Mutating a nanobody against a cyclic nucleotide-binding domain

The target is a cyclic nucleotide-binding domain-containing protein from Nitrospirota.

Target sequence: MRRIAVKETYKDGQVIFKESSYGEGTYVILSGKVHIVKKVKNVDLVIATLEKGDYFGEMSYLDRQPRSASAVAVGDVQCGLLDKNFLEDEINKTSEEFKLILTTLVERLRQTTSQLVSLTAENHILRK

Starting nanobody, numbered sequentially rather than by an antibody scheme: QVQLVESGGGSVQAGGSLRLSCVASGDIFSLYIMGWFRQAPGKEREGVAALSVRTGKTYYADSVKGRFTVSLDNAKNTVYLQMNSLKPEDTALYYCAATRKPSLFPLDPDLMHYWGQGTQVTVSA

Folding the sequences together gives this model.
């Protein structure tokens, strides 16, 4: 079973997916860097910089909610899109109880990230 | 960061055995996957065998299952590749490689962070 369905390339500044869009693709970075970006009051905040071997987009896959942030290429980037059948097979090996724990952790991570971004944006505005 | 040094390559007749060694040094506690890759002339580099240094789980290419064994000696920070029942098709430059991140693709050369210089294995008919 092929674990990477397709390899995709992006140029500097290209948006791989947008915050609040619907999509459940999970990616691994094969080369280059990716910024994870959230928008707060018309300000784009880089909340993470990912590199070769890092995964992203997994939260929307796990909890079926819209993208929590945008993923944006930094320089030339190659990503592998993970095969959905492979991911479903791996998740289906786990118990329903473990899936609930995992989904709970994803929800709390979304909430914590949102609170951190809001505090960061408020602090940035106050320092003007 | 991490240095990987291979040894143990050489020439052997088909049906013979060789054991490759890879000594890791530097920031070795950051590693997740260590493994063996090979490149024959005119071919792309391919994964041969790997293990997770955290769990001990091993991974093998189908072409070497049952013939090759990868193992780790934590005390010596050394990963071995025992190659038995060697075939002329196993002739290649063999590389040690490692990741500094967890990986779902332990035999994919594109996801390795560190590489050794390689050791030649030649199997004659």
């Amino acid at each position: 079973m092929r674990r990477i369905a397709v390899k995709e390339t992006y140029k500097d500044g290209q948006v791989i997916f947008k915050e609040s869009s619907y999509g459940e693709g999970t990616y691994v970075i094969l080369s280059g860097k990716v910024h994870i970006v959230k928008k707060v009051k018309n300000v784009d905040l880089v909340i993470a910089t990912l590199e070769k071997g890092d995964y992203f987009g997994e939260m929307s896959y796990l909890d079926r909610q819209p993208r929590s942030a945008s993923a944006v290429a930094v320089g030339d980037v190659q990503c592998g899109l993970l095969d959905k059948n492979f991911l479903e097979d791996e998740i289906n090996k786990t118990s329903e109880e473990f899936k609930l724990i995992l989904t709970t952790l994803v929800e709390r991570l979304r909430q914590t990230t949102s609170q951190l971004v809001s505090l960061t944006a408020e602090n940035h505005i106050l320092r003007k | 960061q991490v240095q990987l040094v291979e040894s143990g390559g050489g020439s052997v007749q088909a049906g013979g055995s060789l054991r490759l060694s890879c000594v890791a040094s530097g920031d070795i506690f950051s590693l997740y996957i260590m493994g063996w890759f090979r490149q024959a002339p005119g071919k792309e580099r391919e994964g041969v065998a790997a293990l997770s240094v955290r769990t001990g789980k091993t991974y093998y290419a189908d072409s070497v299952k049952g013939r090759f064994t990868v193992s780790l000696d934590n005390a010596k920070n050394t990963v071995y590749l025992q190659m038995n029942s060697l075939k002329p098709e196993d002739t290649a430059l063999y590389y040690c490689a490692a990741t500094r991140k967890p990986s779902l693709f332990p035999l994919d050369p594109d996801l390795m962070h560190y590489w050794g210089q390689g050791t030649q294995v030649t199997v004659s008919a």

Nothing here has been measured, as every structure and every effect on binding is a computed prediction.

Step 1 pairs Leu104→Arg with Phe105→Val in the nanobody's CDR3 loop. Leu104 rests against target Tyr55 and makes backbone hydrogen bonds to it and to Arg3, while Phe105 lies against target Arg3, Ile4, Tyr55 and Leu82. Predicted affinity shows a large decline from the starting design. The model cannot place the variant reliably. A positive charge near the target's Arg3 may be unwelcome, but the two mutations can't be judged separately.

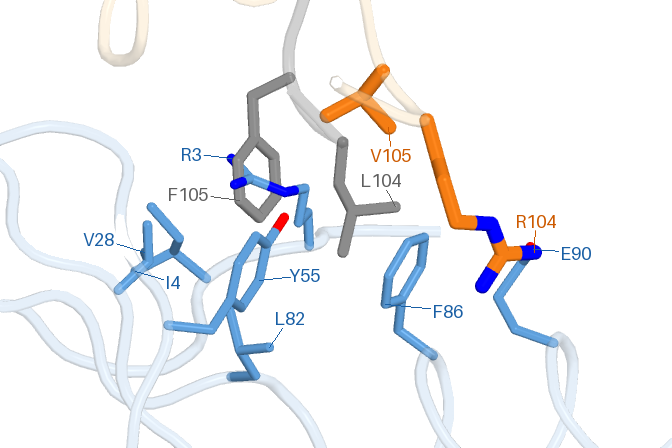
Leu104→Arg and Phe105→Val near target Arg3, Ile4, Tyr55 and Leu82, with old side chains in gray, new ones in orange and target residues in blue. Here and below, any dashes link polar atoms that lie close in one sampled model; the text goes by what most predictions agree on, which may be fewer bonds.

Step 2 makes Pro106→Ile and Leu111→Asp, also in CDR3. Pro106 has no consistent contact with the target, and Leu111 sits against Leu30 on a target strand. With these mutations, modelled binding is greatly diminished, and no dependable pose emerges. Putting a carboxylate against a leucine probably costs hydration with little in return, though losing the proline could also loosen the loop.

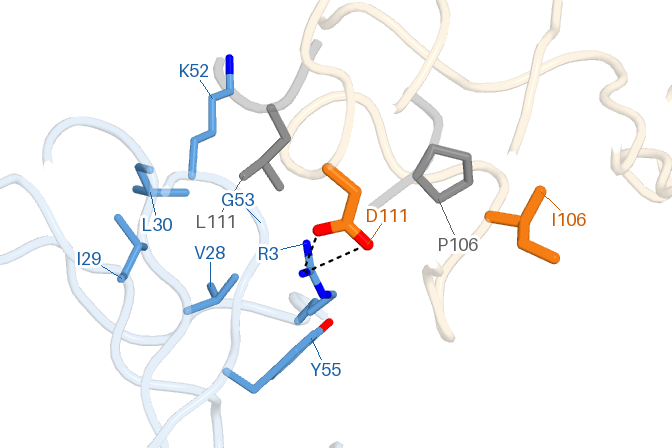
Pro106→Ile and Leu111→Asp, with target Val28, Leu30 and Tyr55.

Step 3 tries Arg100→Ile with Phe105→Lys. The nanobody's Arg100 forms a salt bridge with Glu51 in a target loop, and Phe105 covers the patch around target Ile4 and Leu82. This variant probably binds much worse. Its position on the target is uncertain. My guess is that lysine suits a greasy patch bordered by an arginine poorly, but the change at 100 isn't tested separately.

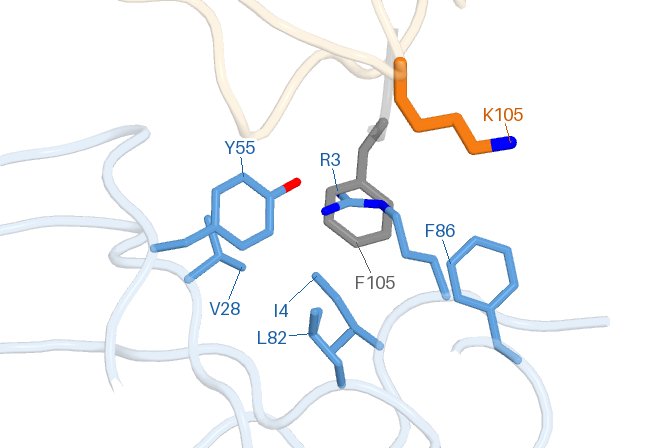
Phe105→Lys beside target Arg3, Ile4, Tyr55 and Leu82.

Step 4 is Leu104→Val alone, at the residue that leans on target Tyr55 and hydrogen bonds through its backbone to Arg3 and Tyr55. The mutation is predicted to undermine the interaction. Valine keeps both the backbone bonds and the Tyr55 contact, so the contacts don't explain the drop. Its shorter, beta-branched side chain may simply fit the ring less snugly.

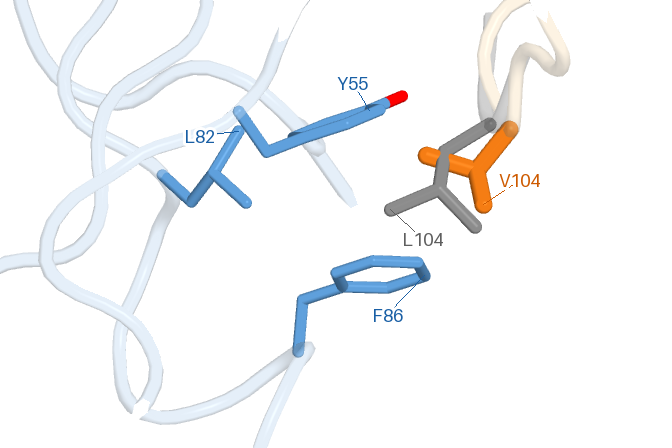
Leu104→Val with target Tyr55, Leu82 and Phe86.

Step 5 combines Arg100→His and Leu111→Ala, replacing the nanobody residues that pair with target Glu51 and touch target Leu30. Computed affinity falls far below that of the best design so far, still the starting one. There is no trustworthy pose to inspect. Alanine would leave much of Leu30 uncovered, a plausible cause, although histidine may contribute.

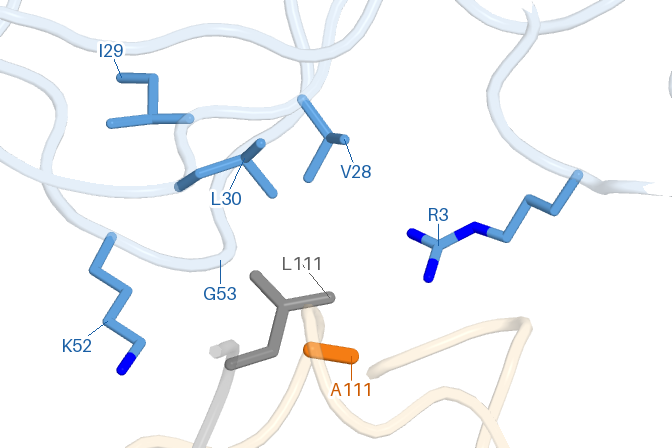
Leu111→Ala near target Val28, Ile29 and Leu30.

Step 6 is Asp110→Glu, at a CDR3 residue that forms a salt bridge with Lys7 on a target strand. In the mutant, predicted binding is essentially preserved. Glutamate makes the same salt bridge, and the flexible lysine presumably accommodates the extra length. With nothing gained, the starting design stays.

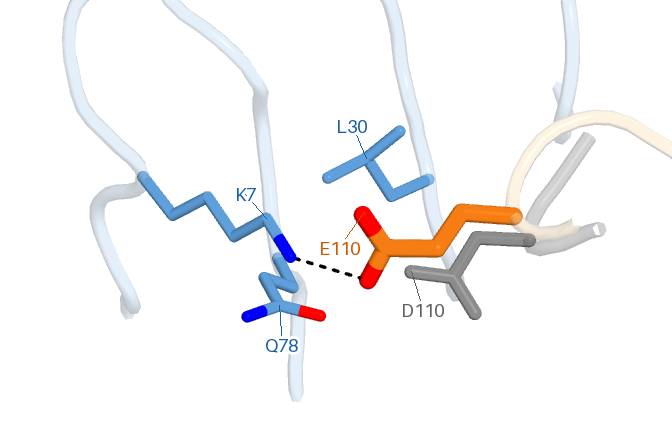
Asp110→Glu with target Lys7, Leu30 and Gln78.

Step 7 brings together Ser103→Asp and Leu111→Asp in CDR3. Ser103 only grazes target Tyr55, and Leu111 lies on target Leu30. The variant is expected to bind far more weakly, and the model finds no convincing placement. Asp111 has now fared badly with two different partners, which suggests, without isolating it, that charge doesn't suit this nonpolar spot.

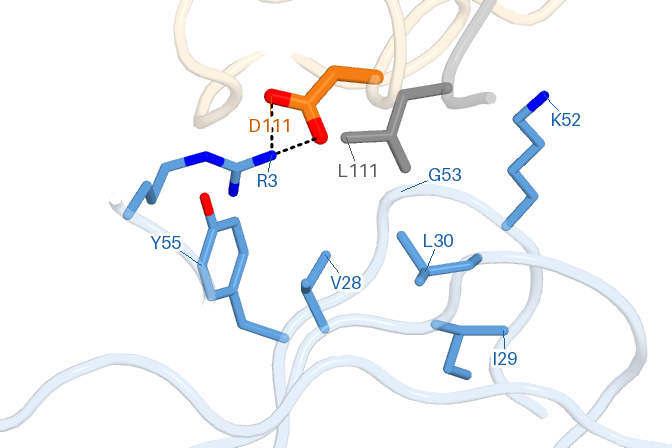
Leu111→Asp among target Val28, Leu30, Lys52 and Gly53.

Step 8 makes Leu104→Tyr and Leu111→Met, changing the nanobody leucines that meet target Tyr55 and Leu30. Owing to this pair, the modelled interaction is badly undermined. Again the pose is unresolved. Both replacements are fairly hydrophobic, so shape seems to matter at one or both sites: tyrosine is bulkier than leucine, and methionine is longer and floppier.

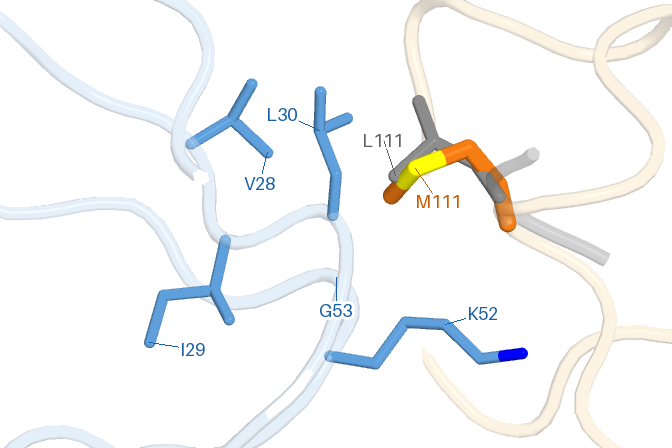
Leu111→Met next to target Val28, Ile29 and Leu30.

Step 9 is His113→Phe in CDR3. The histidine lies against Lys52 in a target loop and hydrogen bonds to its backbone. Predicted affinity improves over the best design so far, and Phe113 is carried forward. It keeps the Lys52 contact but gives up the hydrogen bond. Elsewhere, the nanobody's Phe105 picks up target Arg2, and its Lys101 stops packing against target Asp54. A nonpolar ring probably suits the hydrocarbon stretch of the lysine better than histidine does.

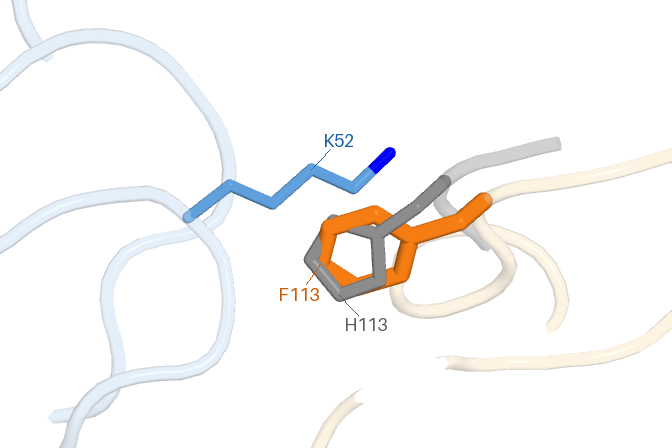
His113→Phe alongside target Lys52.

Step 10 adds Arg100→Phe and Phe105→Val to that design. Arg100 bridges to target Glu51, and Phe105 at this point touches target Arg2, Arg3, Ile4, Leu82 and Phe86. For the double mutant, computed binding is enhanced, so both mutations are kept. Phe100 has no lasting target contact, and Val105 touches just Arg3 and Ile4. The nanobody's Lys101 leaves Glu51 and hydrogen bonds to the backbone of target Lys52, while Pro106 and the backbone of Leu104 engage target Arg3.

The loop may be settling into a better position, though neither mutation can take the credit alone. The Glu51 salt bridges are evidently dispensable here. Val105 also appeared in step 1, which casts more suspicion on Arg104, although the background differs.

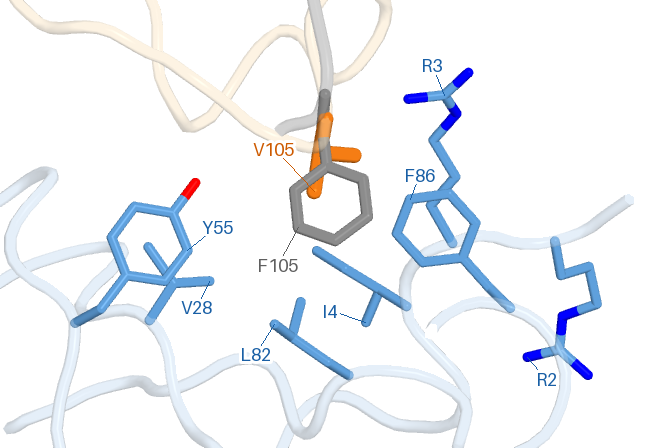
Phe105→Val with target Arg2, Arg3, Ile4, Leu82 and Phe86.

Step 11 is Val105→Asp, where the valine rests on Arg3 and Ile4 in the target's N-terminal loop. This variant probably binds much worse than the best design so far. Aspartate keeps those contacts and adds hydrogen bonds to the backbones of both residues, and the nanobody's Asp108 gains a salt bridge with target Arg2. The likely trouble is that partly burying a charge beside Ile4 costs more than the new bonds repay.

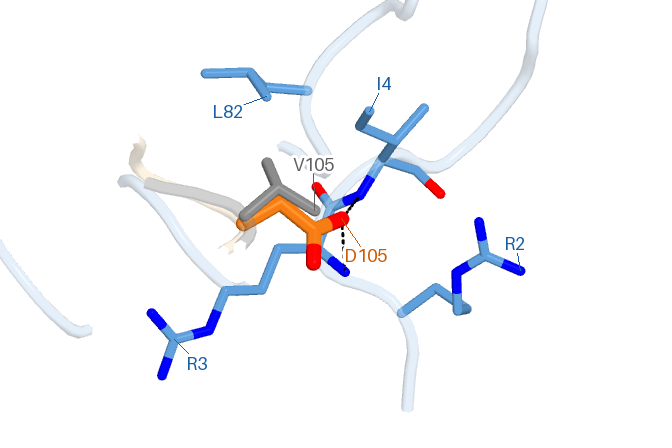
Val105→Asp near target Arg2, Arg3 and Ile4.

Step 12 pairs Thr99→Ser with Asp110→Gln in CDR3. Thr99 makes no regular target contact. Asp110 bridges to target Lys7, touches Leu30 and has a backbone hydrogen bond to Lys52. These mutations are predicted to reinforce the interaction, and both are carried forward. Gln110 hydrogen bonds to target Lys7 and Gln78 while keeping the Leu30 and Lys52 contacts. Tyr59 in the nanobody's CDR2 now meets target Arg3, which Pro106 leaves.

Since the equally long glutamate made no real difference earlier, the neutral amide may be what helps, as it can both donate and accept hydrogen bonds. Ser99 still has no steady contact, but an effect on loop shape can't be excluded.

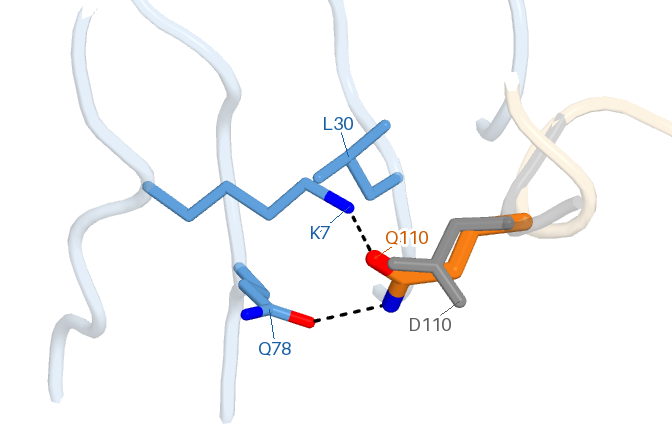
Asp110→Gln with target Lys7, Leu30 and Gln78.

Step 13 tries Leu111→Trp and Phe113→Thr. Leu111 now nestles against target Val28 and Leu30, and Phe113 against target Lys52. Predicted affinity declines steeply from the best design so far. The model settles on no reliable arrangement. Tryptophan may be too large for the site and threonine too small to cover the lysine, and either could be responsible.

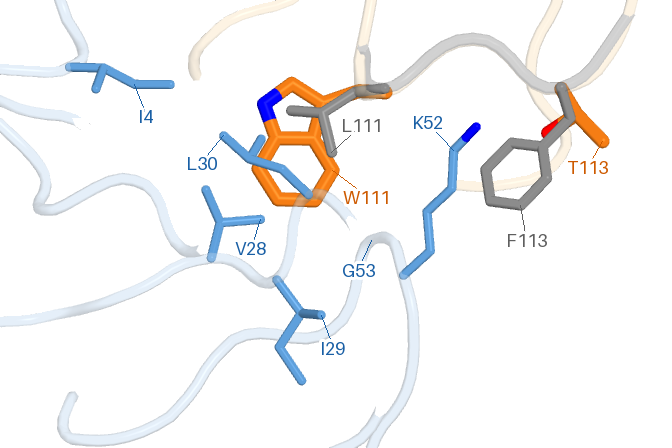
Leu111→Trp and Phe113→Thr, laid onto the earlier design's pose, with target Val28, Leu30 and Lys52.

Step 14 is Val105→Met, again at the nanobody residue touching target Arg3 and Ile4. The mutant's modelled binding is diminished. Methionine keeps those contacts and reaches on to target Val28, Tyr55 and Leu82, and the nanobody's Lys101 regains its salt bridge with Glu51. However, Tyr59 loses target Arg3, and Asp108 loses a salt bridge it has been making with target Lys7. The longer side chain may shift the nanobody enough to cost more than it adds.

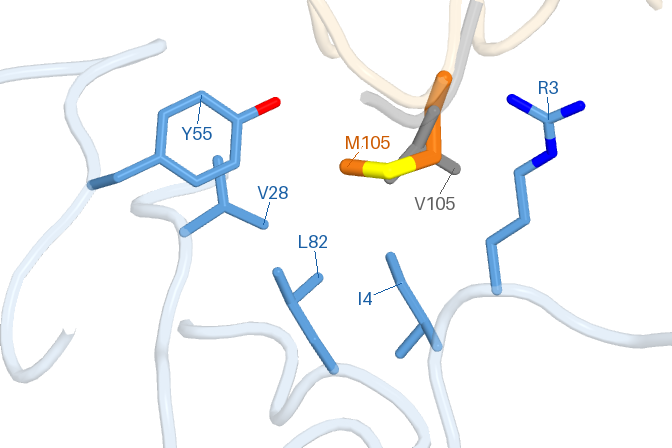
Val105→Met among target Arg3, Ile4, Val28, Tyr55 and Leu82.

Step 15 is Leu104→Pro, at the residue that lies on target Tyr55 and bonds through its backbone to Arg3 and Tyr55. The variant is expected to bind far worse. Proline still touches Tyr55, adds target Phe86 and keeps the bond to Arg3, but the hydrogen bond to Tyr55 is gone. Proline has no backbone NH to donate and restricts the loop's geometry, which probably explains why it costs more than valine did.

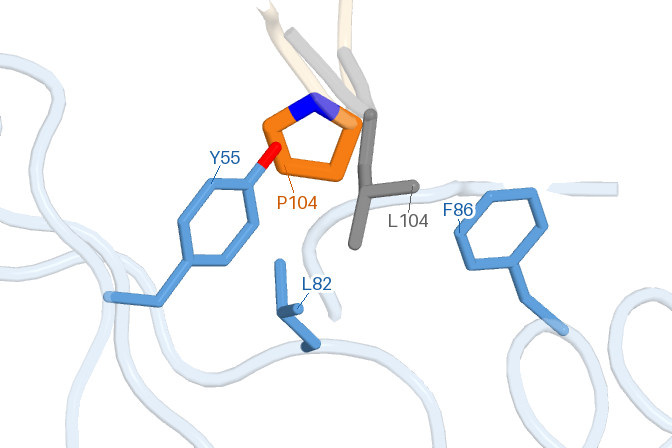
Leu104→Pro beside target Tyr55, Leu82 and Phe86.

Step 16 combines Lys101→His with Leu111→Trp. Lys101, in CDR3, hydrogen bonds to the backbone of target Lys52, lies over Gly53 and forms a salt bridge with Asp54, while Leu111 covers target Val28 and Leu30. With this pair, the computed interaction is severely undermined, and no credible pose remains. Shorter, mostly neutral histidine is unlikely to replace the salt bridge, and tryptophan may again be crowding its site.

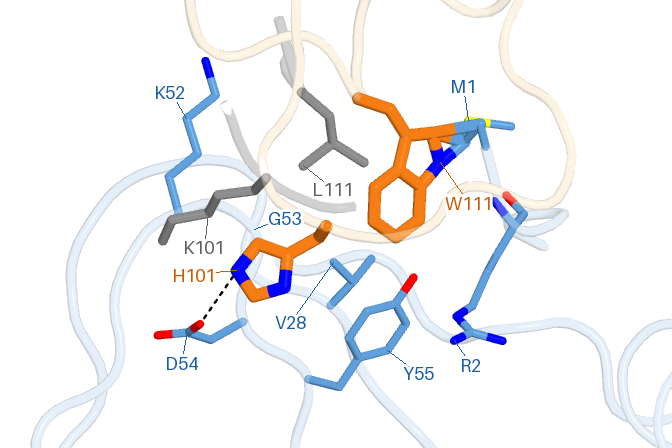
Lys101→His and Leu111→Trp with target Val28, Lys52, Gly53 and Asp54.

The best design overall comes from step 12 and carries Thr99→Ser, Arg100→Phe, Phe105→Val, Asp110→Gln and His113→Phe. It is predicted to bind far better than the start, with a confidently modelled interface.

Final sequence: QVQLVESGGGSVQAGGSLRLSCVASGDIFSLYIMGWFRQAPGKEREGVAALSVRTGKTYYADSVKGRFTVSLDNAKNTVYLQMNSLKPEDTALYYCAASFKPSLVPLDPQLMFYWGQGTQVTVSA

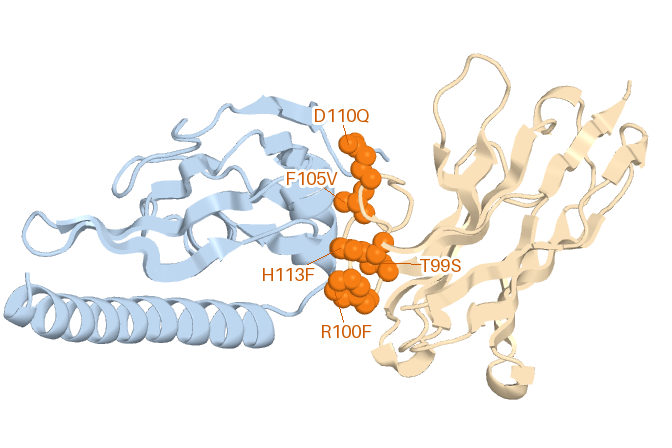
The whole final complex, with the target in pale blue, the nanobody in pale orange and the side chains that differ from the start as orange spheres.

For this target, the predictions favor an interface carried by CDR3, with help from CDR2's Tyr59 on target Arg3. They favor leucine at nanobody position 104, against target Tyr55 and with its backbone free to hydrogen bond, and leucine at 111, against target Val28 and Leu30. Every variant changing 111 fares much worse, though always alongside another mutation. Position 105 seems best with a compact nonpolar side chain on target Arg3 and Ile4, and 113 with a nonpolar ring on target Lys52.

Around these, the favored design has Lys101 paired with target Asp54, Asp108 with Lys7, and a neutral Gln110 bonding to Lys7 and Gln78, while the backbones of Gln110 and Met112 hold target Lys52. It needs no salt bridge to target Glu51. The predictions argue against charge at nanobody positions 104, 105 and 111, against proline or valine at 104, and against resizing either leucine. Extra contacts alone are a poor guide, since Asp105 and Met105 both add some and are still predicted to weaken binding.